# Tuning a minibinder against a DUF222 protein

The target is a DUF222 domain-containing protein from Frankiaceae, and the sequence used here may be just one domain of it.

Target sequence: MHTNSRPDVETVETLLCKARRHGAGAPELARHRPDLVDLLNPPDGTSPKARALLAERIIRAAIDRLDPPADQAMRTLFGLTADTRRKSVAYRRDEAAYLMSITPGAFRRPHREGSMILDIAFEIVTADCPQR

Starting binder, a 94-residue miniprotein: SIEEKGKRVLREILRAFPNLSLKNLAKAIHFAKVAKEEMGDKESAVEFAKKQFVEDLGMSREDARKLAEKLQKLTMEELDALRKALDEYIKSLQ

Modelled complex:
């Protein structure tokens, strides 16, 4: 990674917010969020599929560093469990709220959902290997 | 300039709250912006932000109050400048 080429936390945060709509599984990232894939894993000649798989792994690793129950809620929100793959964002939010023991309305407020997404973005940006 | 104010406020916060992590400062700015957007007056915004700093960030009540009061004195534009200064500082440490 060269001088000032690391993404801003706020840029990662913004694209993660957009990724909620279809989820952060590699197929969904490749199809709907190539901008997030490019941000996390800049094009280097490897296949788009391989790059999307790496982007998903980066996101999963960041989520795994969150304290329970936020780690489970965020895997659910981003469609990274078998039960939530290909489910609507509304369904995934309801399930994530349940895991947090709060209402879906409370979960969607920016100081809750947004704060957890900021945590994920921060973990991504401060990881040792952002280009991988 | 507002950019210079963001950098100055960042330095002030890092000195006044030496135990506050950079991650928790980013979250504190986020909570302060939410409080400013959602509360109808400054006192309510300070109380909302203070609650989040204690509950989410684990700050002492005194430190949470001091930080909430400091951040709520800033305009939204100044909070954005503070966040940009913090993001730049984080990048310089990588």
């Amino acid at each position: 990674m060269h001088t000032n080429s690391r993404p801003d936390v706020e840029t990662v945060e913004t694209l993660l917010c957009k990724a909620r709509r279809h989820g952060a599984g590699a197929p969904e990232l490749a199809r709907h969020r190539p901008d997030l894939v490019d941000l996390l894993n800049p094009p280097d000649g490897t296949s788009p599929k391989a790059r999307a798989l790496l982007a998903e792994r980066i996101i999963r690793a960041a989520i795994d560093r969150l304290d329970p129950p936020a780690d489970q809620a965020m895997r659910t929100l981003f469609g990274l469990t078998a039960d939530t793959r290909r489910k609507s964002v509304a369904y995934r939010r309801d399930e994530a709220a349940y895991l947090m023991s709060i209402t879906p309305g409370a979960f969607r407020r920016p100081h809750r959902e947004g704060s957890m997404i900021l945590d994920i973005a921060f973990e991504i940006v401060t990881a040792d290997c952002p280009q991988r | 300039s507002i950019e210079e104010k963001g950098k100055r406020v960042l330095r002030e916060i890092l000195r006044a709250f030496p135990n506050l992590s950079l991650k928790n400062l980013a979250k504190a700015i986020h909570f302060a912006k939410v409080a400013k957007e959602e509360m109808g007056d400054k006192e309510s915004a300070v109380e909302f932000a203070k609650k989040q700093f204690v509950e989410d960030l684990g700050m002492s009540r005194e430190d949470a109050r001091k930080l909430a009061e400091k951040l709520q004195k800033l305009t939204m534009e100044e909070l954005d400048a503070l966040r940009k200064a913090l993001d730049e500082y984080i990048k310089s440490l990588q």

The site joins two stretches of the target: one near the N-terminus, from Asn4 to Glu13, and a mostly helical one from Arg109 to Cys129. All structures here are predicted, and every change in binding is a computer model's judgement rather than a measurement.

Each variant is compared with the parent sequence, meaning the best design so far. Substitutions are always in the binder.

## Glu37 to Lys

Problem: What does reversing a charge on helix 2 do?

Solution: Glu37 to Lys leaves the score essentially level. Neither side chain makes a steady target contact, and the parent sequence stays.

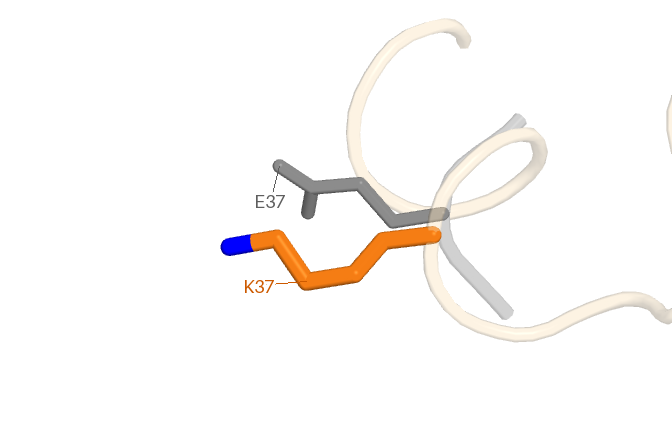
Glu37 to Lys, with the old side chain gray and the new one orange; target residues, blue in these close-ups, are too distant to appear. These views use one predicted model apiece and draw its polar contacts as dashes; some don't hold up in repeat predictions, and the text doesn't count them.

## Phe48 to Trp and Lys91 to Arg

Problem: How do a larger ring and a different positive side chain fare together?

Solution: With Phe48 to Trp and Lys91 to Arg, the modelled interface deteriorates. Trp48 still rests against the target's His111, but Arg91 only grazes Arg6 and Asp8, where lysine formed a salt bridge with Asp8. The binder's His30 also loses contact with Gly114. This variant alone cannot apportion the blame.

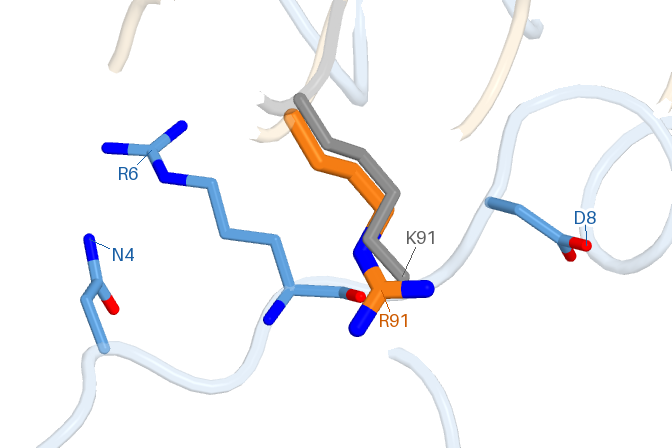
Lys91 to Arg, with target residues Asn4, Arg6 and Asp8.

## Phe48 to Leu and Gln94 to Arg

Problem: What follows from removing that ring and adding a charge at the binder's tip?

Solution: Phe48 to Leu with Gln94 to Arg underperforms badly in silico, and the binder cannot be placed reliably. The parent's Phe48 touches the target's His111, and Gln94 hydrogen-bonds to Arg6. Lost ring packing or repulsion between arginines could be responsible.

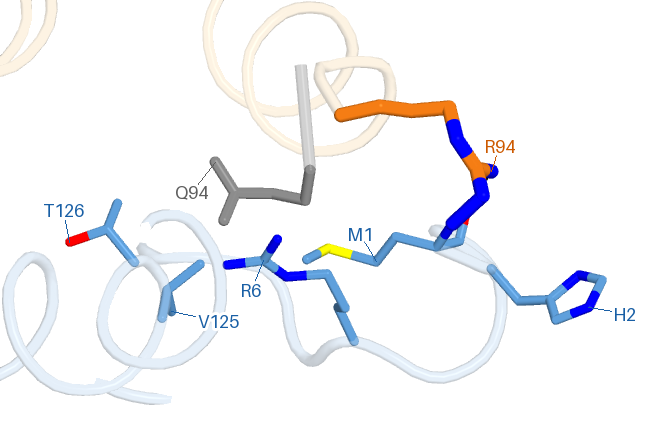
Gln94 to Arg, with target residues including Arg6, Val125 and Thr126.

## Met39 to Gln and Asp80 to Ser

Problem: Do substitutions in a loop and on helix 5 matter?

Solution: Met39 to Gln plus Asp80 to Ser is superior by the score, and both are carried forward. Neither position holds a steady target contact before or after, so the contacts cannot explain the gain or credit either substitution.

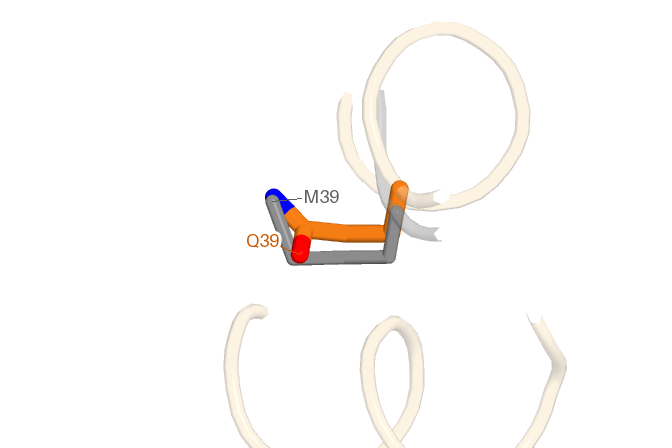
Met39 to Gln, with no target residue near enough to draw.

## Phe31 to Tyr and Glu38 to Ala

Problem: What happens when helix 2 gains a hydroxyl and loses a carboxylate?

Solution: Phe31 to Tyr with Glu38 to Ala is far inferior by the score. Tyr31 keeps the packing against the target's His111 and Ser115 and adds a hydrogen bond to Ser115. However, the parent's salt bridge from Glu38 to Arg109 disappears, and the binder's His30 stops packing against Gly114 and Ser115.

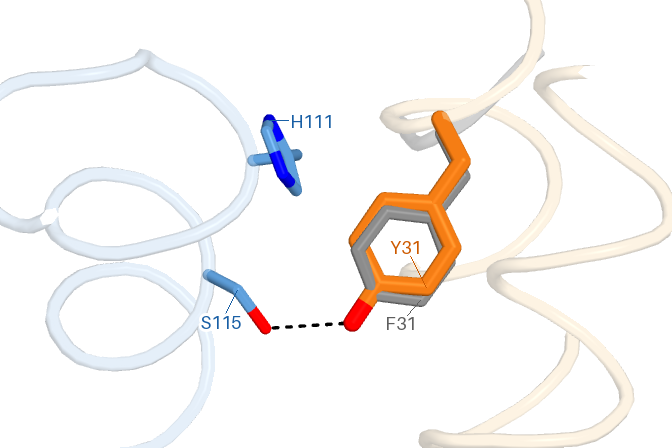
Phe31 to Tyr, with target residues His111 and Ser115.

## Lys66 to Arg

Problem: Does the type of positive side chain matter on helix 4?

Solution: Lys66 to Arg performs about equally in silico and is not kept. Neither residue engages the target steadily. The binder's Lys91 trades its Asp8 salt bridge for simple packing, suggesting that this bridge is not essential.

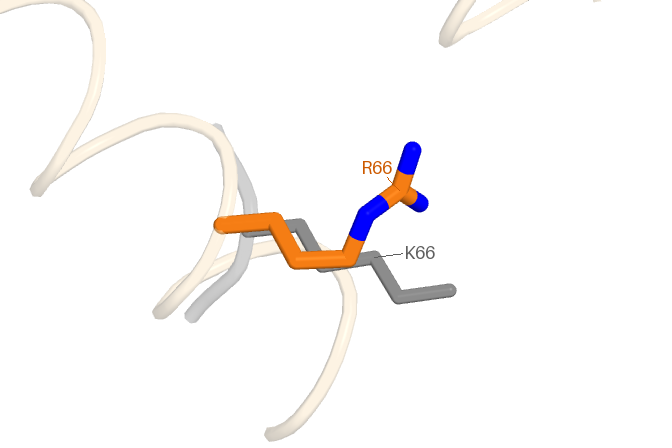
Lys66 to Arg, with no target residue within drawing range.

## Phe31 to Tyr

Problem: How does the tyrosine fare alone?

Solution: The modelled interface deteriorates with Phe31 to Tyr, despite the same new hydrogen bond to the target's Ser115. Perhaps the bond does not repay the cost of fitting a hydroxyl here. The drop is smaller than with Ala38 included, which suggests that the binder's Glu38 is useful.

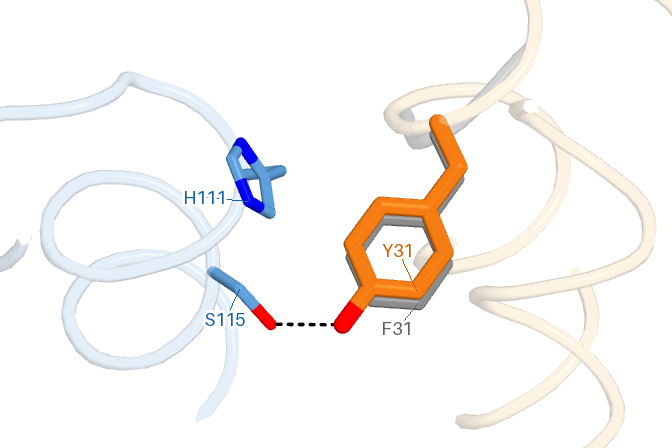
Phe31 to Tyr beside the target's His111 and Ser115.

## Lys27 to Asn

Problem: Can a short amide stand in for this helix 2 lysine?

Solution: Lys27 to Asn underperforms severely in silico, leaving no trustworthy binding pose. Lysine hydrogen-bonds to the target's Ser115, lies against Asp119 and pairs with its charge. Asparagine probably lacks both the reach and the charge for that job.

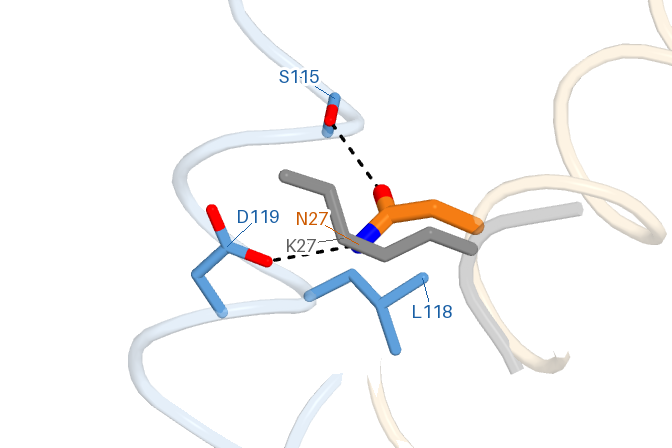
Lys27 to Asn, with target residues Ser115, Leu118 and Asp119.

## Lys23 to Tyr

Problem: What about an aromatic ring one turn earlier?

Solution: Lys23 to Tyr is much inferior by the score, and its placement on the target is uncertain. Lysine lays its carbon chain against the target's Asp119 and Phe122 and forms a salt bridge with Glu123. A neutral ring likely suits this acidic patch poorly.

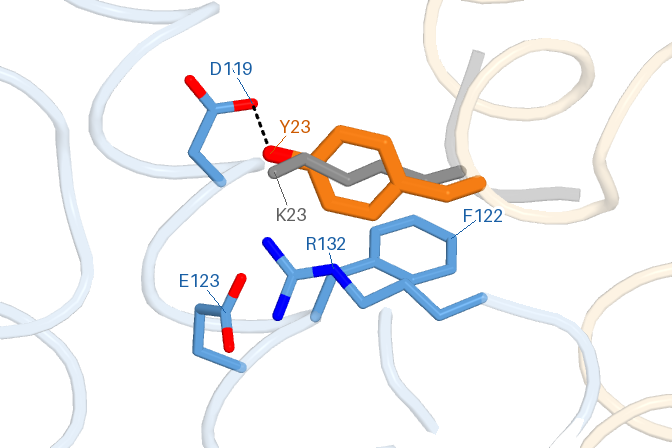
Lys23 to Tyr, with target residues including Asp119, Phe122 and Glu123.

## His30 to Trp

Problem: How does a bigger ring behave in the middle of helix 2's contact face?

Solution: His30 to Trp makes the modelled interface deteriorate sharply, with no dependable pose. Histidine hydrogen-bonds to the backbone of the target's Pro110 and nestles against Gly114, Ser115 and Leu118. Tryptophan is plausibly too bulky for so close a fit.

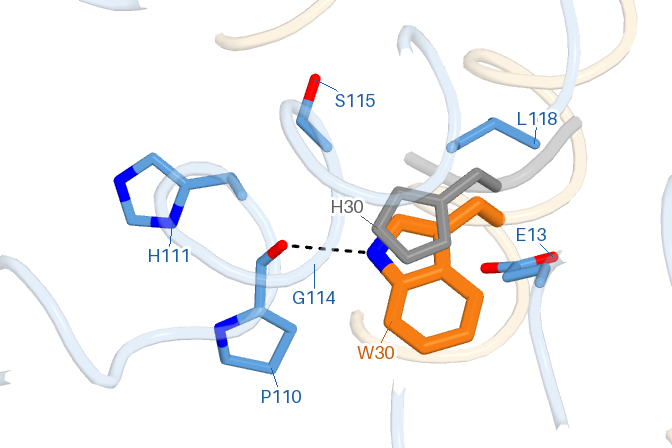
His30 to Trp, with target residues including Pro110, Gly114, Ser115 and Leu118.

## Leu22 to His

Problem: What does a polar ring do at the interface's edge?

Solution: Leu22 to His underperforms in silico. Both side chains merely brush the target's Phe122, so the contacts offer no explanation. Leucine may simply support helix 2 better.

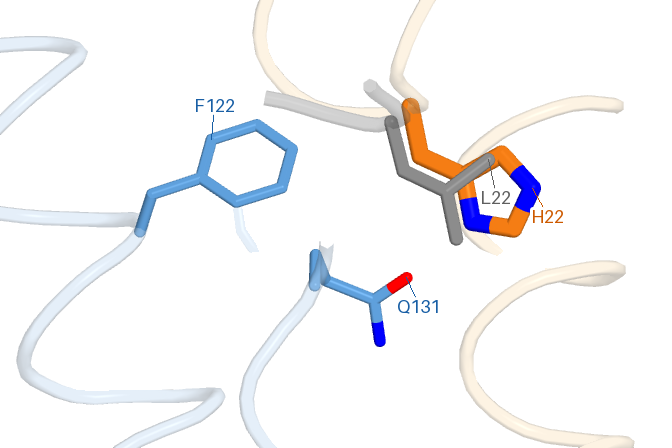
Leu22 to His, with target residues Phe122 and Gln131.

## Lys91 to Arg

Problem: How does this helix 5 arginine fare without Trp48?

Solution: Lys91 to Arg is about even by the score, so lysine stays. Arginine preserves the salt bridge with the target's Asp8. That points to Trp48 as the trouble in the earlier pair, although the parent sequence has since changed.

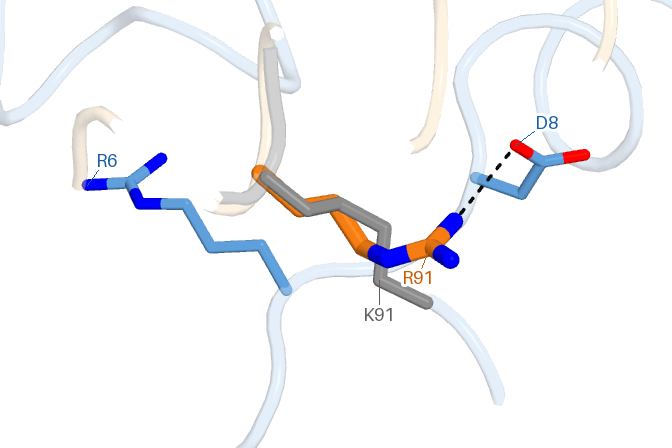
Lys91 to Arg, with target residues Arg6 and Asp8.

## Lys91 to Tyr

Problem: And a neutral ring at the same position?

Solution: Lys91 to Tyr is inferior by the score. Tyrosine leans on the target's Arg6 and gives up the salt bridge with Asp8. Since lysine and arginine perform alike, positive charge near this acidic stretch seems helpful, even if the bridge itself comes and goes.

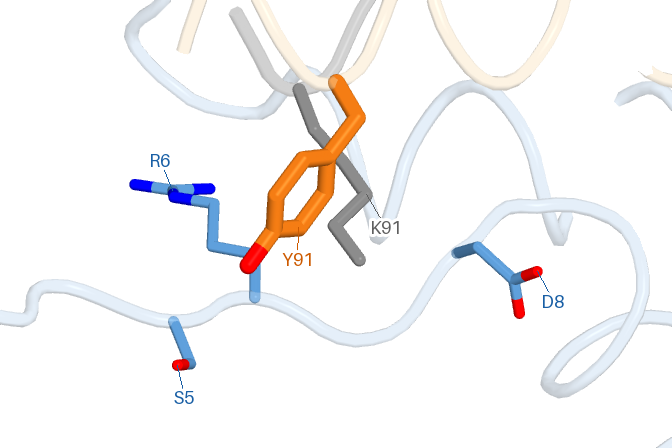
Lys91 to Tyr, with target residues Ser5, Arg6 and Asp8.

## Ile90 to Val

Problem: What does trimming one carbon from a hydrophobic contact on helix 5 do?

Solution: The modelled interface improves with Ile90 to Val, which joins the parent sequence. Valine still packs against the target's Phe122, and the binder's Ala26 now reaches that ring too, although Lys27 loses its hydrogen bond to Ser115. The smaller side chain may let helix 2 settle closer to Phe122.

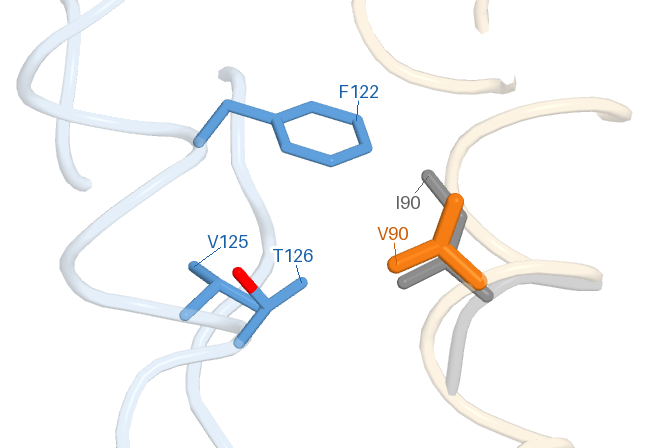
Ile90 to Val, with target residues Phe122, Val125 and Thr126.

## Phe31 to Leu

Problem: Can an aliphatic side chain replace this ring?

Solution: Phe31 to Leu underperforms by a wide margin in silico. Leucine keeps contact with the target's His111 but loses Ser115. Taken with the tyrosine result, this suggests a preference for a flat ring that spans both residues and carries no hydroxyl.

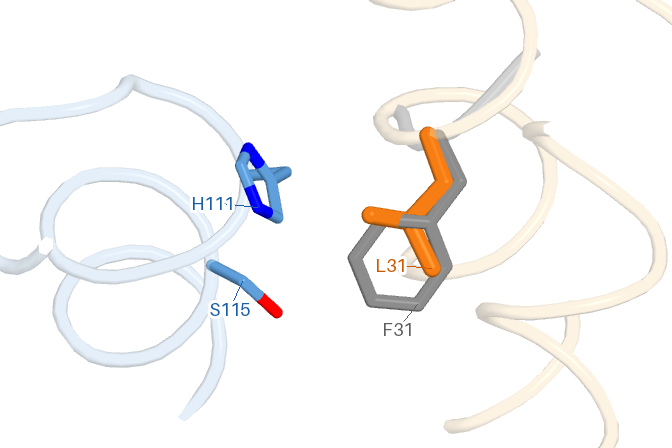
Phe31 to Leu, with target residues His111 and Ser115.

## Ala26 to Leu

Problem: What happens when this small helix 2 residue grows?

Solution: Ala26 to Leu outperforms the parent sequence in silico and is carried forward. Alanine touches only the target's Phe122, whereas leucine also reaches Val9. It appears to fill a hydrophobic gap between the two stretches of the site.

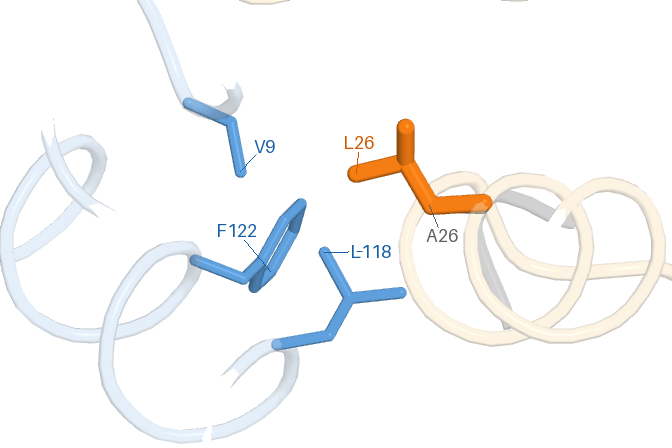
Ala26 to Leu, with target residues Val9, Leu118 and Phe122.

## Lys23 to Val

Problem: How does a compact hydrophobic residue fare in place of this lysine?

Solution: With Lys23 to Val, the modelled interface deteriorates greatly. Valine retains the target's Phe122 but loses Asp119 and the Glu123 salt bridge. Elsewhere, the binder's Leu26 takes over contact with Leu118 from His30, and Val34 leaves Pro110. As with tyrosine, the missing long, charged side chain is the likely cause.

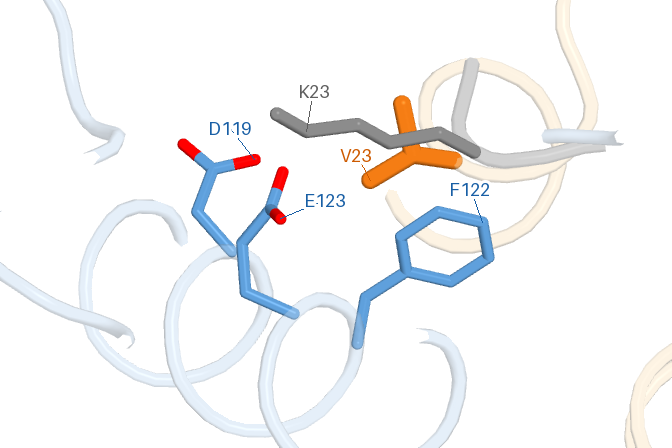
Lys23 to Val, with target residues Asp119, Phe122 and Glu123.

## What this target wants

The best design combines Ala26 to Leu, Met39 to Gln, Asp80 to Ser and Ile90 to Val. It is far superior to the start by the score, and its interface is predicted with confidence.

Final sequence: SIEEKGKRVLREILRAFPNLSLKNLLKAIHFAKVAKEEQGDKESAVEFAKKQFVEDLGMSREDARKLAEKLQKLTMEELSALRKALDEYVKSLQ

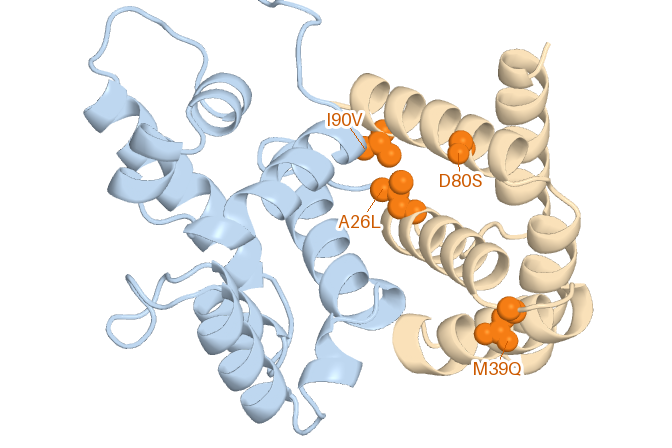
The final complex, with the target pale blue, the binder pale orange and the side chains changed from the start as orange spheres.

The predictions favor an interface carried mainly by the binder's helix 2. Long, positive side chains at 23 and 27 meet the target's Glu123 and Asp119. A compact histidine at 30 bonds to the Pro110 backbone, and phenylalanine at 31 spans His111 and Ser115. Glu38 probably helps by pairing with Arg109.

Around the target's Phe122, the model prefers leucine at binder position 26, which also reaches Val9, and the smaller valine at 90. Position 91 does better with lysine or arginine than with tyrosine, although in the final model Lys91 rests on Arg6 rather than pairing with Asp8. Leu22 is worth keeping, as are Phe48 beside the target's His111 and the Gln39 and Ser80 pair, though those three were never changed singly.

The predictions argue against neutral replacements for the lysines at 23 and 27, extra bulk at 30, and tyrosine or leucine at 31, even when the substitution adds a hydrogen bond.